Editing a nanobody against a Bacillaceae group-specific protein

The target is a group-specific protein from Bacillaceae, possibly one domain of it: MRFYLASSFRNVEAVRMLATSLKKLGYTQTYDWTQHQRASEVHELKAIGELEKQAVERADLFILLLPAGKGSHVELGLALAHHKPILIYSPPGTVVDPSTFYYLNGVTHRESELNDLPTIIDEWVRST

The starting nanobody, numbered sequentially along its chain, is: EVQLVESGGGLVQAGGSLRLSCVASGITLSNYVSAWYRQPPGNERDWVATIDDVLTAYADSVKGRFTVSRDNAKNTLYLQMNSLEPEDTATYYCWDLRYRIWGQGTLVTVSS

Here is the predicted structure of the unmutated complex.
Amino acid sequence: MRFYLASSFRNVEAVRMLATSLKKLGYTQTYDWTQHQRASEVHELKAIGELEKQAVERADLFILLLPAGKGSHVELGLALAHHKPILIYSPPGTVVDPSTFYYLNGVTHRESELNDLPTIIDEWVRST
Amino acid sequence: EVQLVESGGGLVQAGGSLRLSCVASGITLSNYVSAWYRQPPGNERDWVATIDDVLTAYADSVKGRFTVSRDNAKNTLYLQMNSLEPEDTATYYCWDLRYRIWGQGTLVTVSS
């Protein structure tokens, strides 16, 4: 089962921790965007953007770790259009700035400590 | 020293094939993203293909004709180019995302 993790570059550590835990559970990450600093050159943005598009389209699961940025919300839109199972994660006590797109069918919300999230995801996958 | 060295370019007739290689030294390609770009004469450098351990992506102009691959044991990136067209004439560069480095390039000339 393949997964894509969307978030902001400010959440790199959380994304890496979750990715490592999911890989240990037997999941495959389609693309690890945390392997580089934020790209700014047009040629870099083109190559990364095209790979990210494929990574969302080929994923079985789309997971958005809040807080997130504009790129991850574009990716949420791709996942919605492709009818992917979507999980939105918030740390405890996070005030979510709502979007109507968070409440569409197929979108699941979870709030937990980060260390519990791999188990929560695994249970979510088994129930769907 | 961190280095990417392209090879395999040359002169080929339209409809022909070439295989480009990019050997990495001082860095490891596995677990990261590699890409091919090309610079046609008098033009900007254009993206051709990207590869990671799971996926590939291609420019629309090369889909179905070009195949990117990577041999992690040889630390080598490949570009198999089939059904070559004169518009494919360019200097081809490999690029590593982690270190943001380019090779020196290999020239491909496709004659009609």

All structures and outcomes here are computed predictions, not measurements.

Problem: With the starting design as the reference, what does R100K in CDR3 do?

Solution: Computed binding holds level, and the reference stays. Arg100 forms a salt bridge with target Glu44 and a hydrogen bond to the backbone of target Arg38. Lysine keeps the bridge but loses the hydrogen bond, suggesting that the charge matters more.

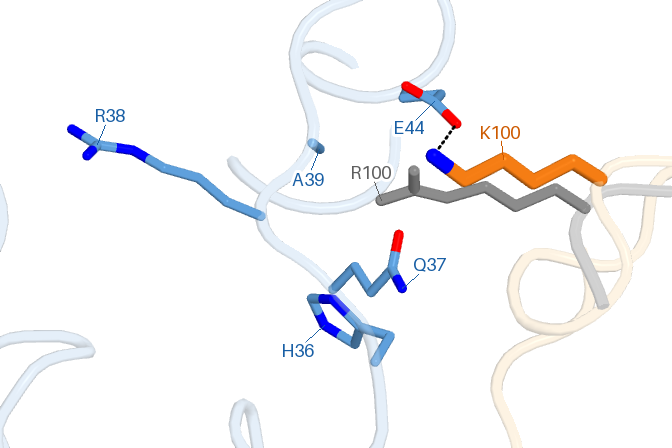
R100K is shown with the old side chain gray, the new one orange and target residues, including Arg38 and Glu44, blue. Dashes in these pictures mark polar contacts in a single prediction; the text counts only contacts that most of the models share.

Problem: How does a candidate with L55M in CDR2 and R100H fare?

Solution: Computed binding goes down. In the reference, Leu55 rests against target Thr30, Gln54, Ala55 and Arg58. Methionine is more flexible, and histidine is mostly uncharged, but this candidate cannot be placed reliably on the target, so contacts cannot explain the drop.

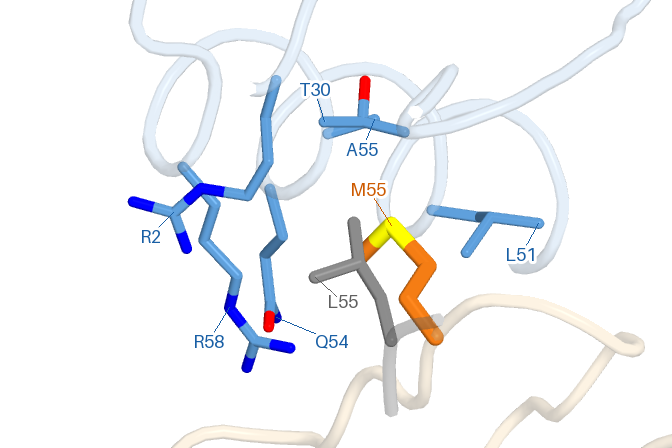
L55M is shown with target Thr30, Gln54, Ala55 and Arg58.

Problem: What follows from V54T in CDR2 with R100A?

Solution: The pair lowers computed binding. Val54 lies against target Thr28 and Thr30, whereas the more polar threonine only grazes the surface. Ala100 cannot form the salt bridge to target Glu44, and binder Ala57 loses target Leu51. Either edit could be responsible.

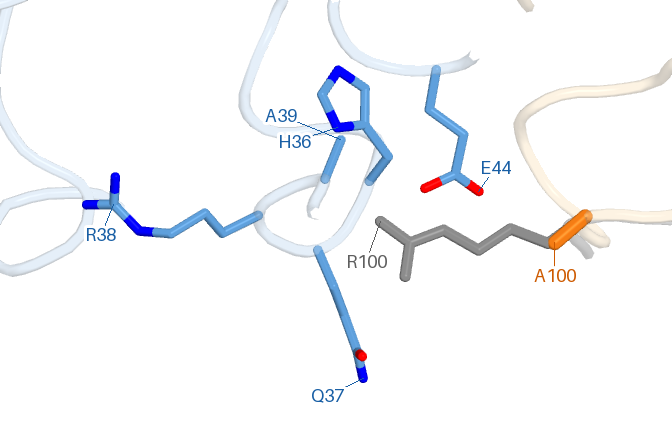
R100A is shown with target Arg38 and Glu44.

Problem: What about T56E in CDR2 with L97F in CDR3?

Solution: Computed binding goes up, and both edits enter the reference. Thr56 hardly reaches the target, but glutamate forms a salt bridge with its Arg58. The larger Phe97 keeps leucine's contacts with target His36 and Ile48 and adds Glu44 and Ala47. Charge pairing and fuller packing may both help.

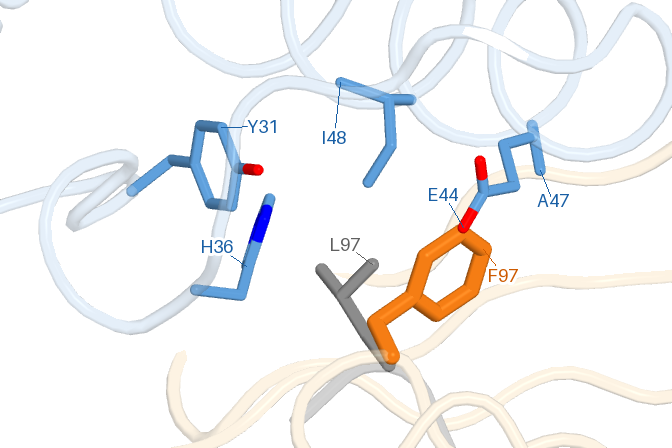
L97F is shown with target His36, Glu44, Ala47 and Ile48.

Problem: How does D52N in CDR2 compare?

Solution: Computed binding rises, and Asn52 is carried forward. Aspartate only brushes target Thr30, Tyr31 and Leu51, while asparagine hydrogen-bonds to the Thr30 backbone. Its amide can donate a hydrogen bond, which probably explains the gain even though binder Val33 loses a backbone bond to target Gln35.

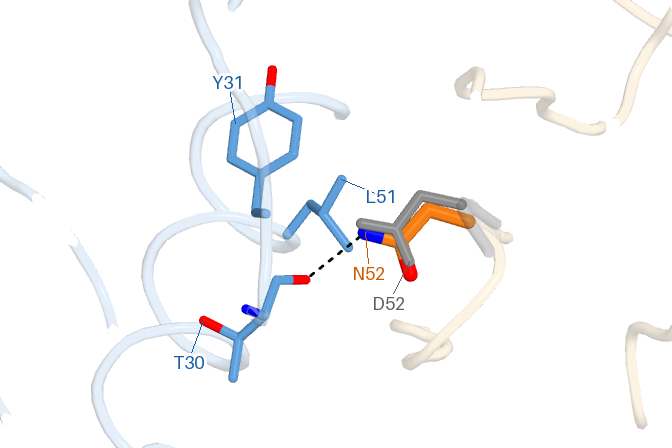
D52N is shown with target Thr30, Tyr31 and Leu51.

Problem: What does L55Y do?

Solution: Computed binding goes down sharply. Tyrosine keeps leucine's partners and adds packing and a backbone hydrogen bond at target Leu51, while binder Ala57 loses target Glu50. The ring may be too bulky to sit comfortably against this helix, despite the added contacts.

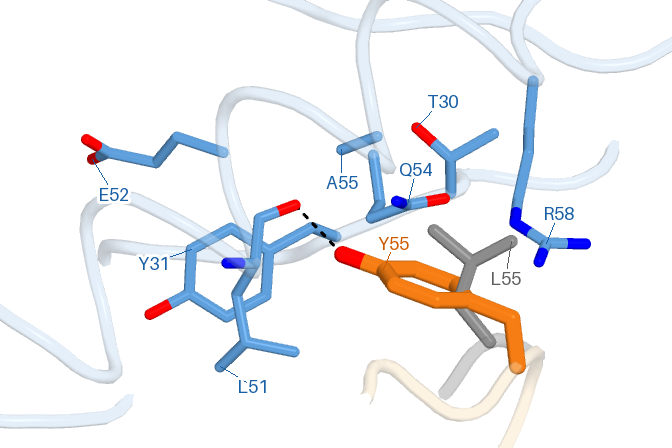
L55Y is shown with target Thr30, Leu51, Gln54 and Arg58.

Problem: What happens with V33H in CDR1 and N52F?

Solution: There is a large fall in computed binding. His33 hydrogen-bonds to target Tyr31 and trades valine's contact with target Leu51 for Ile48. Phe52 meets target Tyr31 and Gln35 but gives up the bond to Thr30. That loss or the combined bulk could be the cause.

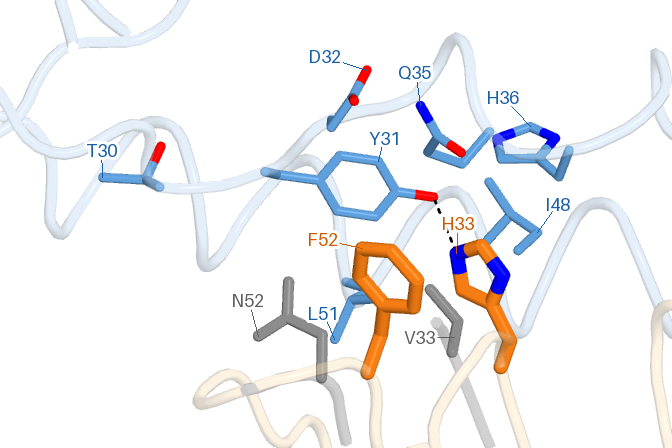
V33H and N52F are shown with target Thr30, Tyr31, Gln35 and Ile48.

Problem: How does W95N in CDR3 turn out?

Solution: Computed binding is about the same, so Trp95 stays. Its ring lies against target His43 and Glu44, whereas asparagine makes no lasting contact. New framework contacts, including a salt bridge from binder Asp46 to target Lys46, may compensate.

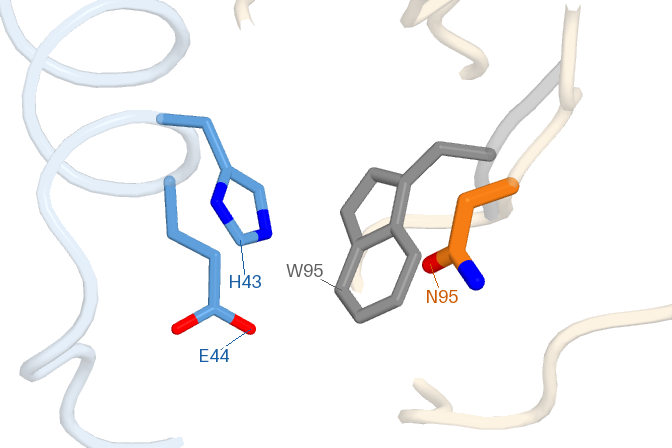
W95N is shown with target His43 and Glu44.

Problem: What comes of T50V in CDR2 with F97Y?

Solution: Computed binding hardly moves, and neither edit is kept. Valine, shaped like threonine, still touches target Leu51. Tyr97 retains target Glu44 and Ile48 but loses His36 and Ala47, while binder Asp46 pairs with target Lys46. Similar shapes appear tolerated at both positions.

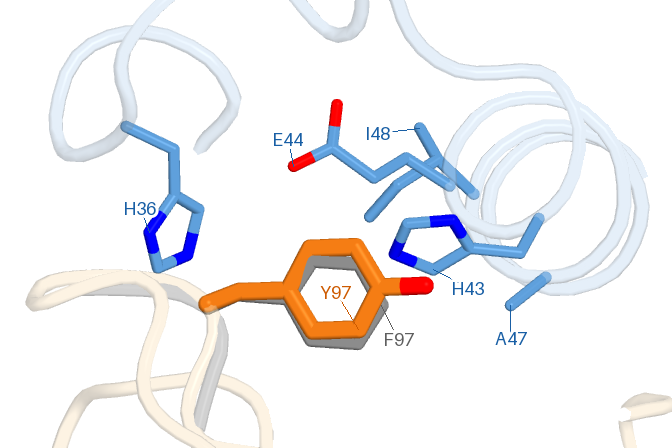
F97Y is shown with target His36, Glu44, Ala47 and Ile48.

Problem: How does a candidate with T50S and N52R compare?

Solution: Computed binding drops steeply. Ser50 keeps target Leu51 and adds a hydrogen bond to the backbone of target Ala47. Arg52 bonds to the target backbone at Asp32 instead of Thr30, and binder Leu55 also loses Thr30. The long arginine may displace its neighbours, though its effect is not isolated.

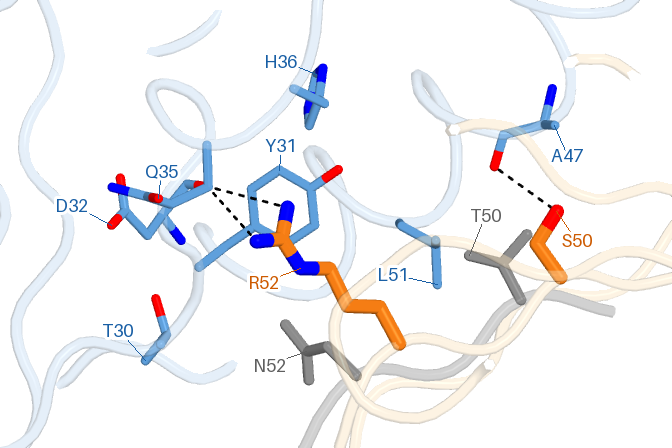
N52R and T50S are shown with target Thr30, Asp32, Ala47 and Leu51.

Problem: What does Y32I in CDR1 do?

Solution: It leaves computed binding level and is not kept. Tyr32 leans on target Gln35, while Ile32 hydrogen-bonds to that residue through its own backbone, which needs no ring.

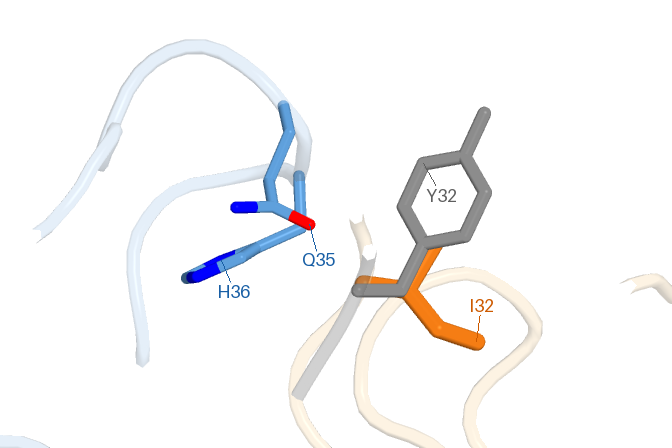
Y32I is shown with target Gln35 and His36.

Problem: How does L55R fare?

Solution: Computed binding goes far down. The candidate has no dependable modelled placement, so its contacts are unknown. Plausibly, a long, positive side chain is a poor fit for leucine's spot beside target Ala55 and the positive Arg58.

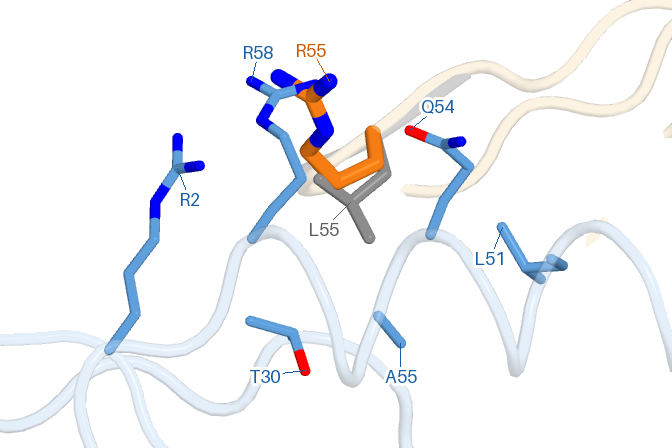
L55R, overlaid on the earlier design's pose, is shown with target Ala55 and Arg58.

Problem: What about Y32H?

Solution: Computed binding is essentially unchanged, as is the reference. His32 replaces tyrosine's packing against target Gln35 with a hydrogen bond from its backbone, and binder Arg100 gains a salt bridge to target Glu41, with no net benefit.

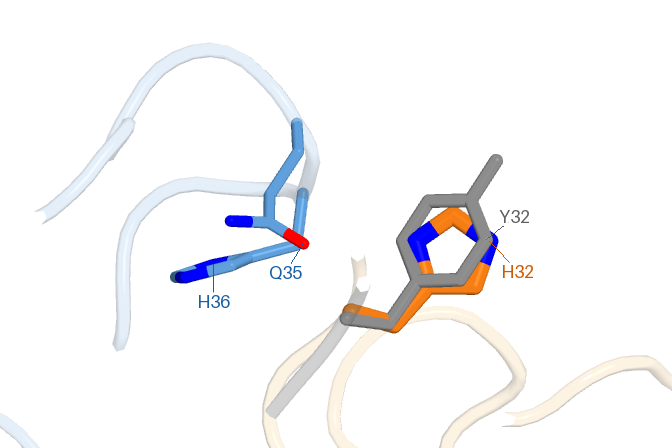
Y32H is shown with target Gln35 and His36.

Problem: What happens when Y32G joins R100K?

Solution: Computed binding holds steady, and the reference stays. Even without a side chain, Gly32 hydrogen-bonds to target Gln35, while Lys100 preserves the salt bridge to target Glu44. The tyrosine ring appears dispensable.

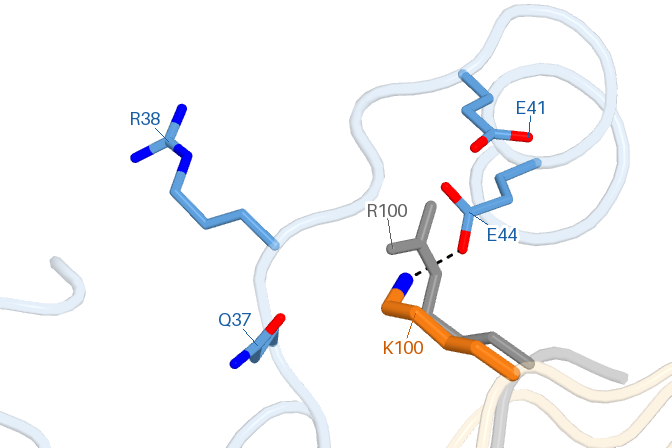
R100K is shown with target Glu41 and Glu44.

Problem: What do F97D and R100T do together?

Solution: They send computed binding down. Asp97 keeps target His36 but loses Glu44, Ala47 and Ile48, and Thr100 gives up the salt bridge. Making CDR3 more negative near target Glu44 probably hurts, as may losing the ring, but the effects cannot be separated.

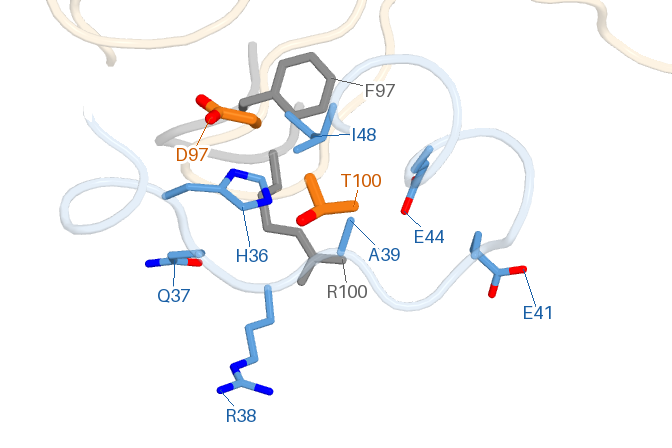
F97D and R100T are shown with target His36, Glu44 and Ile48.

Problem: How does Y32G fare with R98G in CDR3?

Solution: Computed binding stays about level, and neither edit is kept. Here Gly32 has no lasting target contact. Arg98 only skims target Gln35 and His36, and glycine still skims His36, so there seems little to lose.

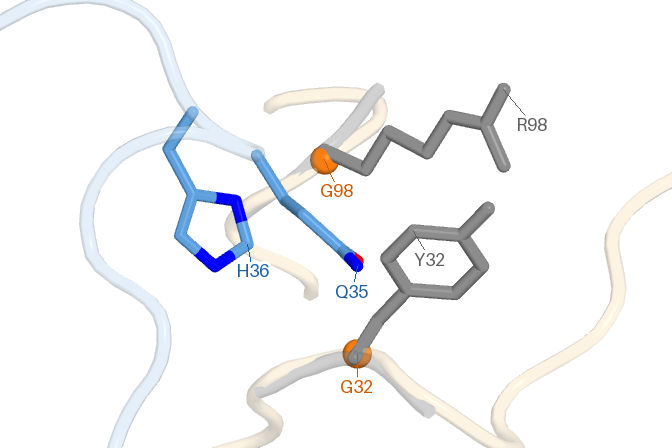
Y32G and R98G are shown with target Gln35 and His36.

Problem: What follows from N31G in CDR1 with L55V?

Solution: Computed binding goes up, and this candidate becomes the reference. Asn31 scarcely meets target Gln35, whereas Gly31 hydrogen-bonds to it through its backbone. The shorter Val55 keeps target Ala55 and Arg58 and exchanges Thr30 and Gln54 for Leu51. Binder Tyr37 also gains a hydrogen bond to target His43. Smaller residues may let the loops settle better, though neither edit is tested alone.

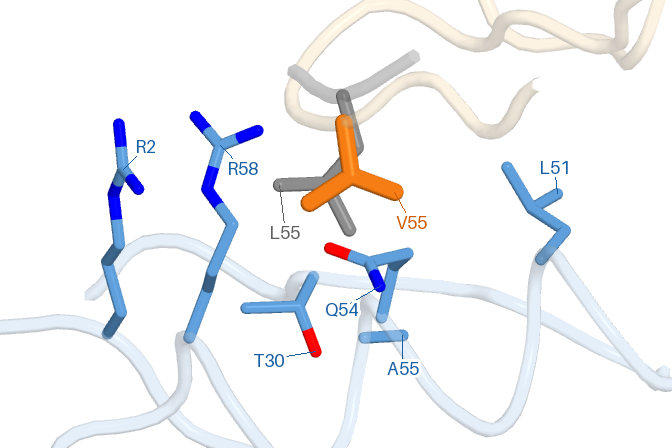
L55V is shown with target Leu51, Ala55 and Arg58.

Problem: What comes of N52L with F97P?

Solution: Computed binding falls a long way. Leu52 touches target Tyr31 and Leu51, but its side chain cannot hydrogen-bond to Thr30. Pro97 meets target His36 in place of Glu44, Ala47 and Ile48, and may also constrain CDR3. Either edit could account for the fall.

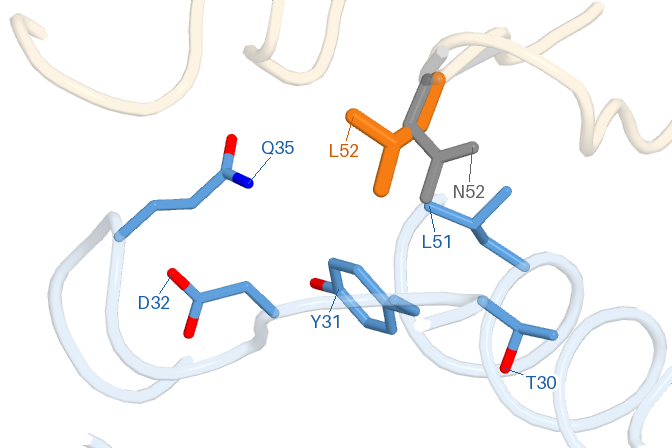
N52L is shown with target Thr30, Tyr31 and Leu51.

Problem: How do V55I and R98Q compare with the reference?

Solution: Computed binding is much the same, so the reference stands. Isoleucine, branched like valine, keeps its contacts and adds target Gln54. Gln98 gives up only arginine's faint contacts with target Gln35 and His36.

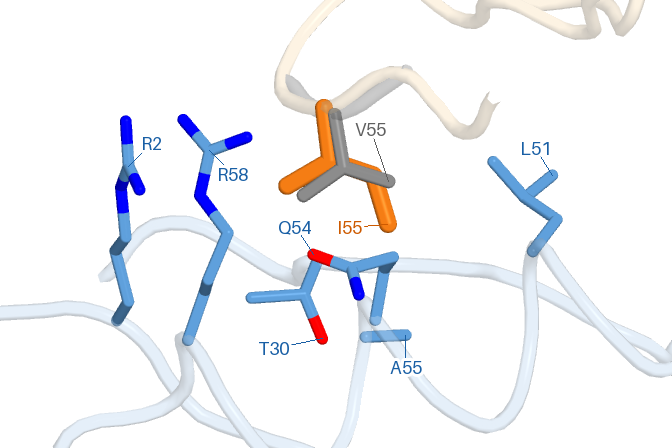
V55I is shown with target Leu51, Gln54, Ala55 and Arg58.

The best design carries N31G, D52N, L55V, T56E and L97F, with a confidently modelled interface and computed binding far above the start: EVQLVESGGGLVQAGGSLRLSCVASGITLSGYVSAWYRQPPGNERDWVATINDVVEAYADSVKGRFTVSRDNAKNTLYLQMNSLEPEDTATYYCWDFRYRIWGQGTLVTVSS

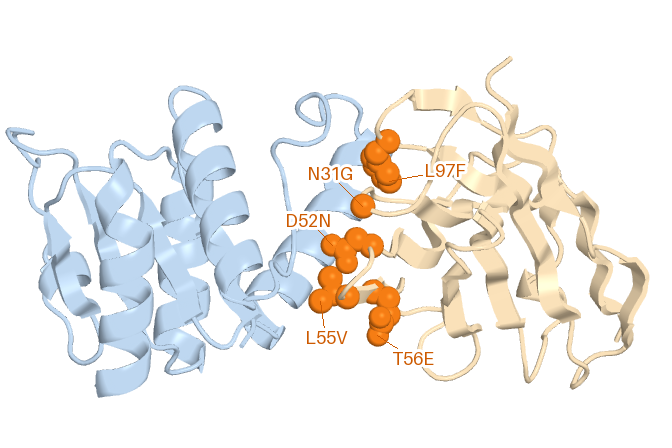
The final complex shows the target in pale blue, the binder in pale orange and the side chains that differ from the start as orange spheres.

The predictions favor a binder whose CDR2 offers asparagine at 52 to the backbone of target Thr30, a branched aliphatic residue at 55 to the helix around target Ala55, and glutamate at 56 to target Arg58. In CDR3 they favor an aromatic ring at 97 against target Ile48 and a positive charge at 100 near target Glu44. The support for Glu56, Phe97 and Gly31 comes only from paired edits. Binder Tyr37, Trp47 and Trp102 also cover the target helix from His43 to Glu50, although no candidate tests them.

Binder positions 32, 95 and 98 tolerate the replacements tried. The predictions disfavor tyrosine or arginine at 55 and, with less certainty because the edits come in pairs, larger residues at 52, aspartate or proline at 97, and loss of the positive charge at 100.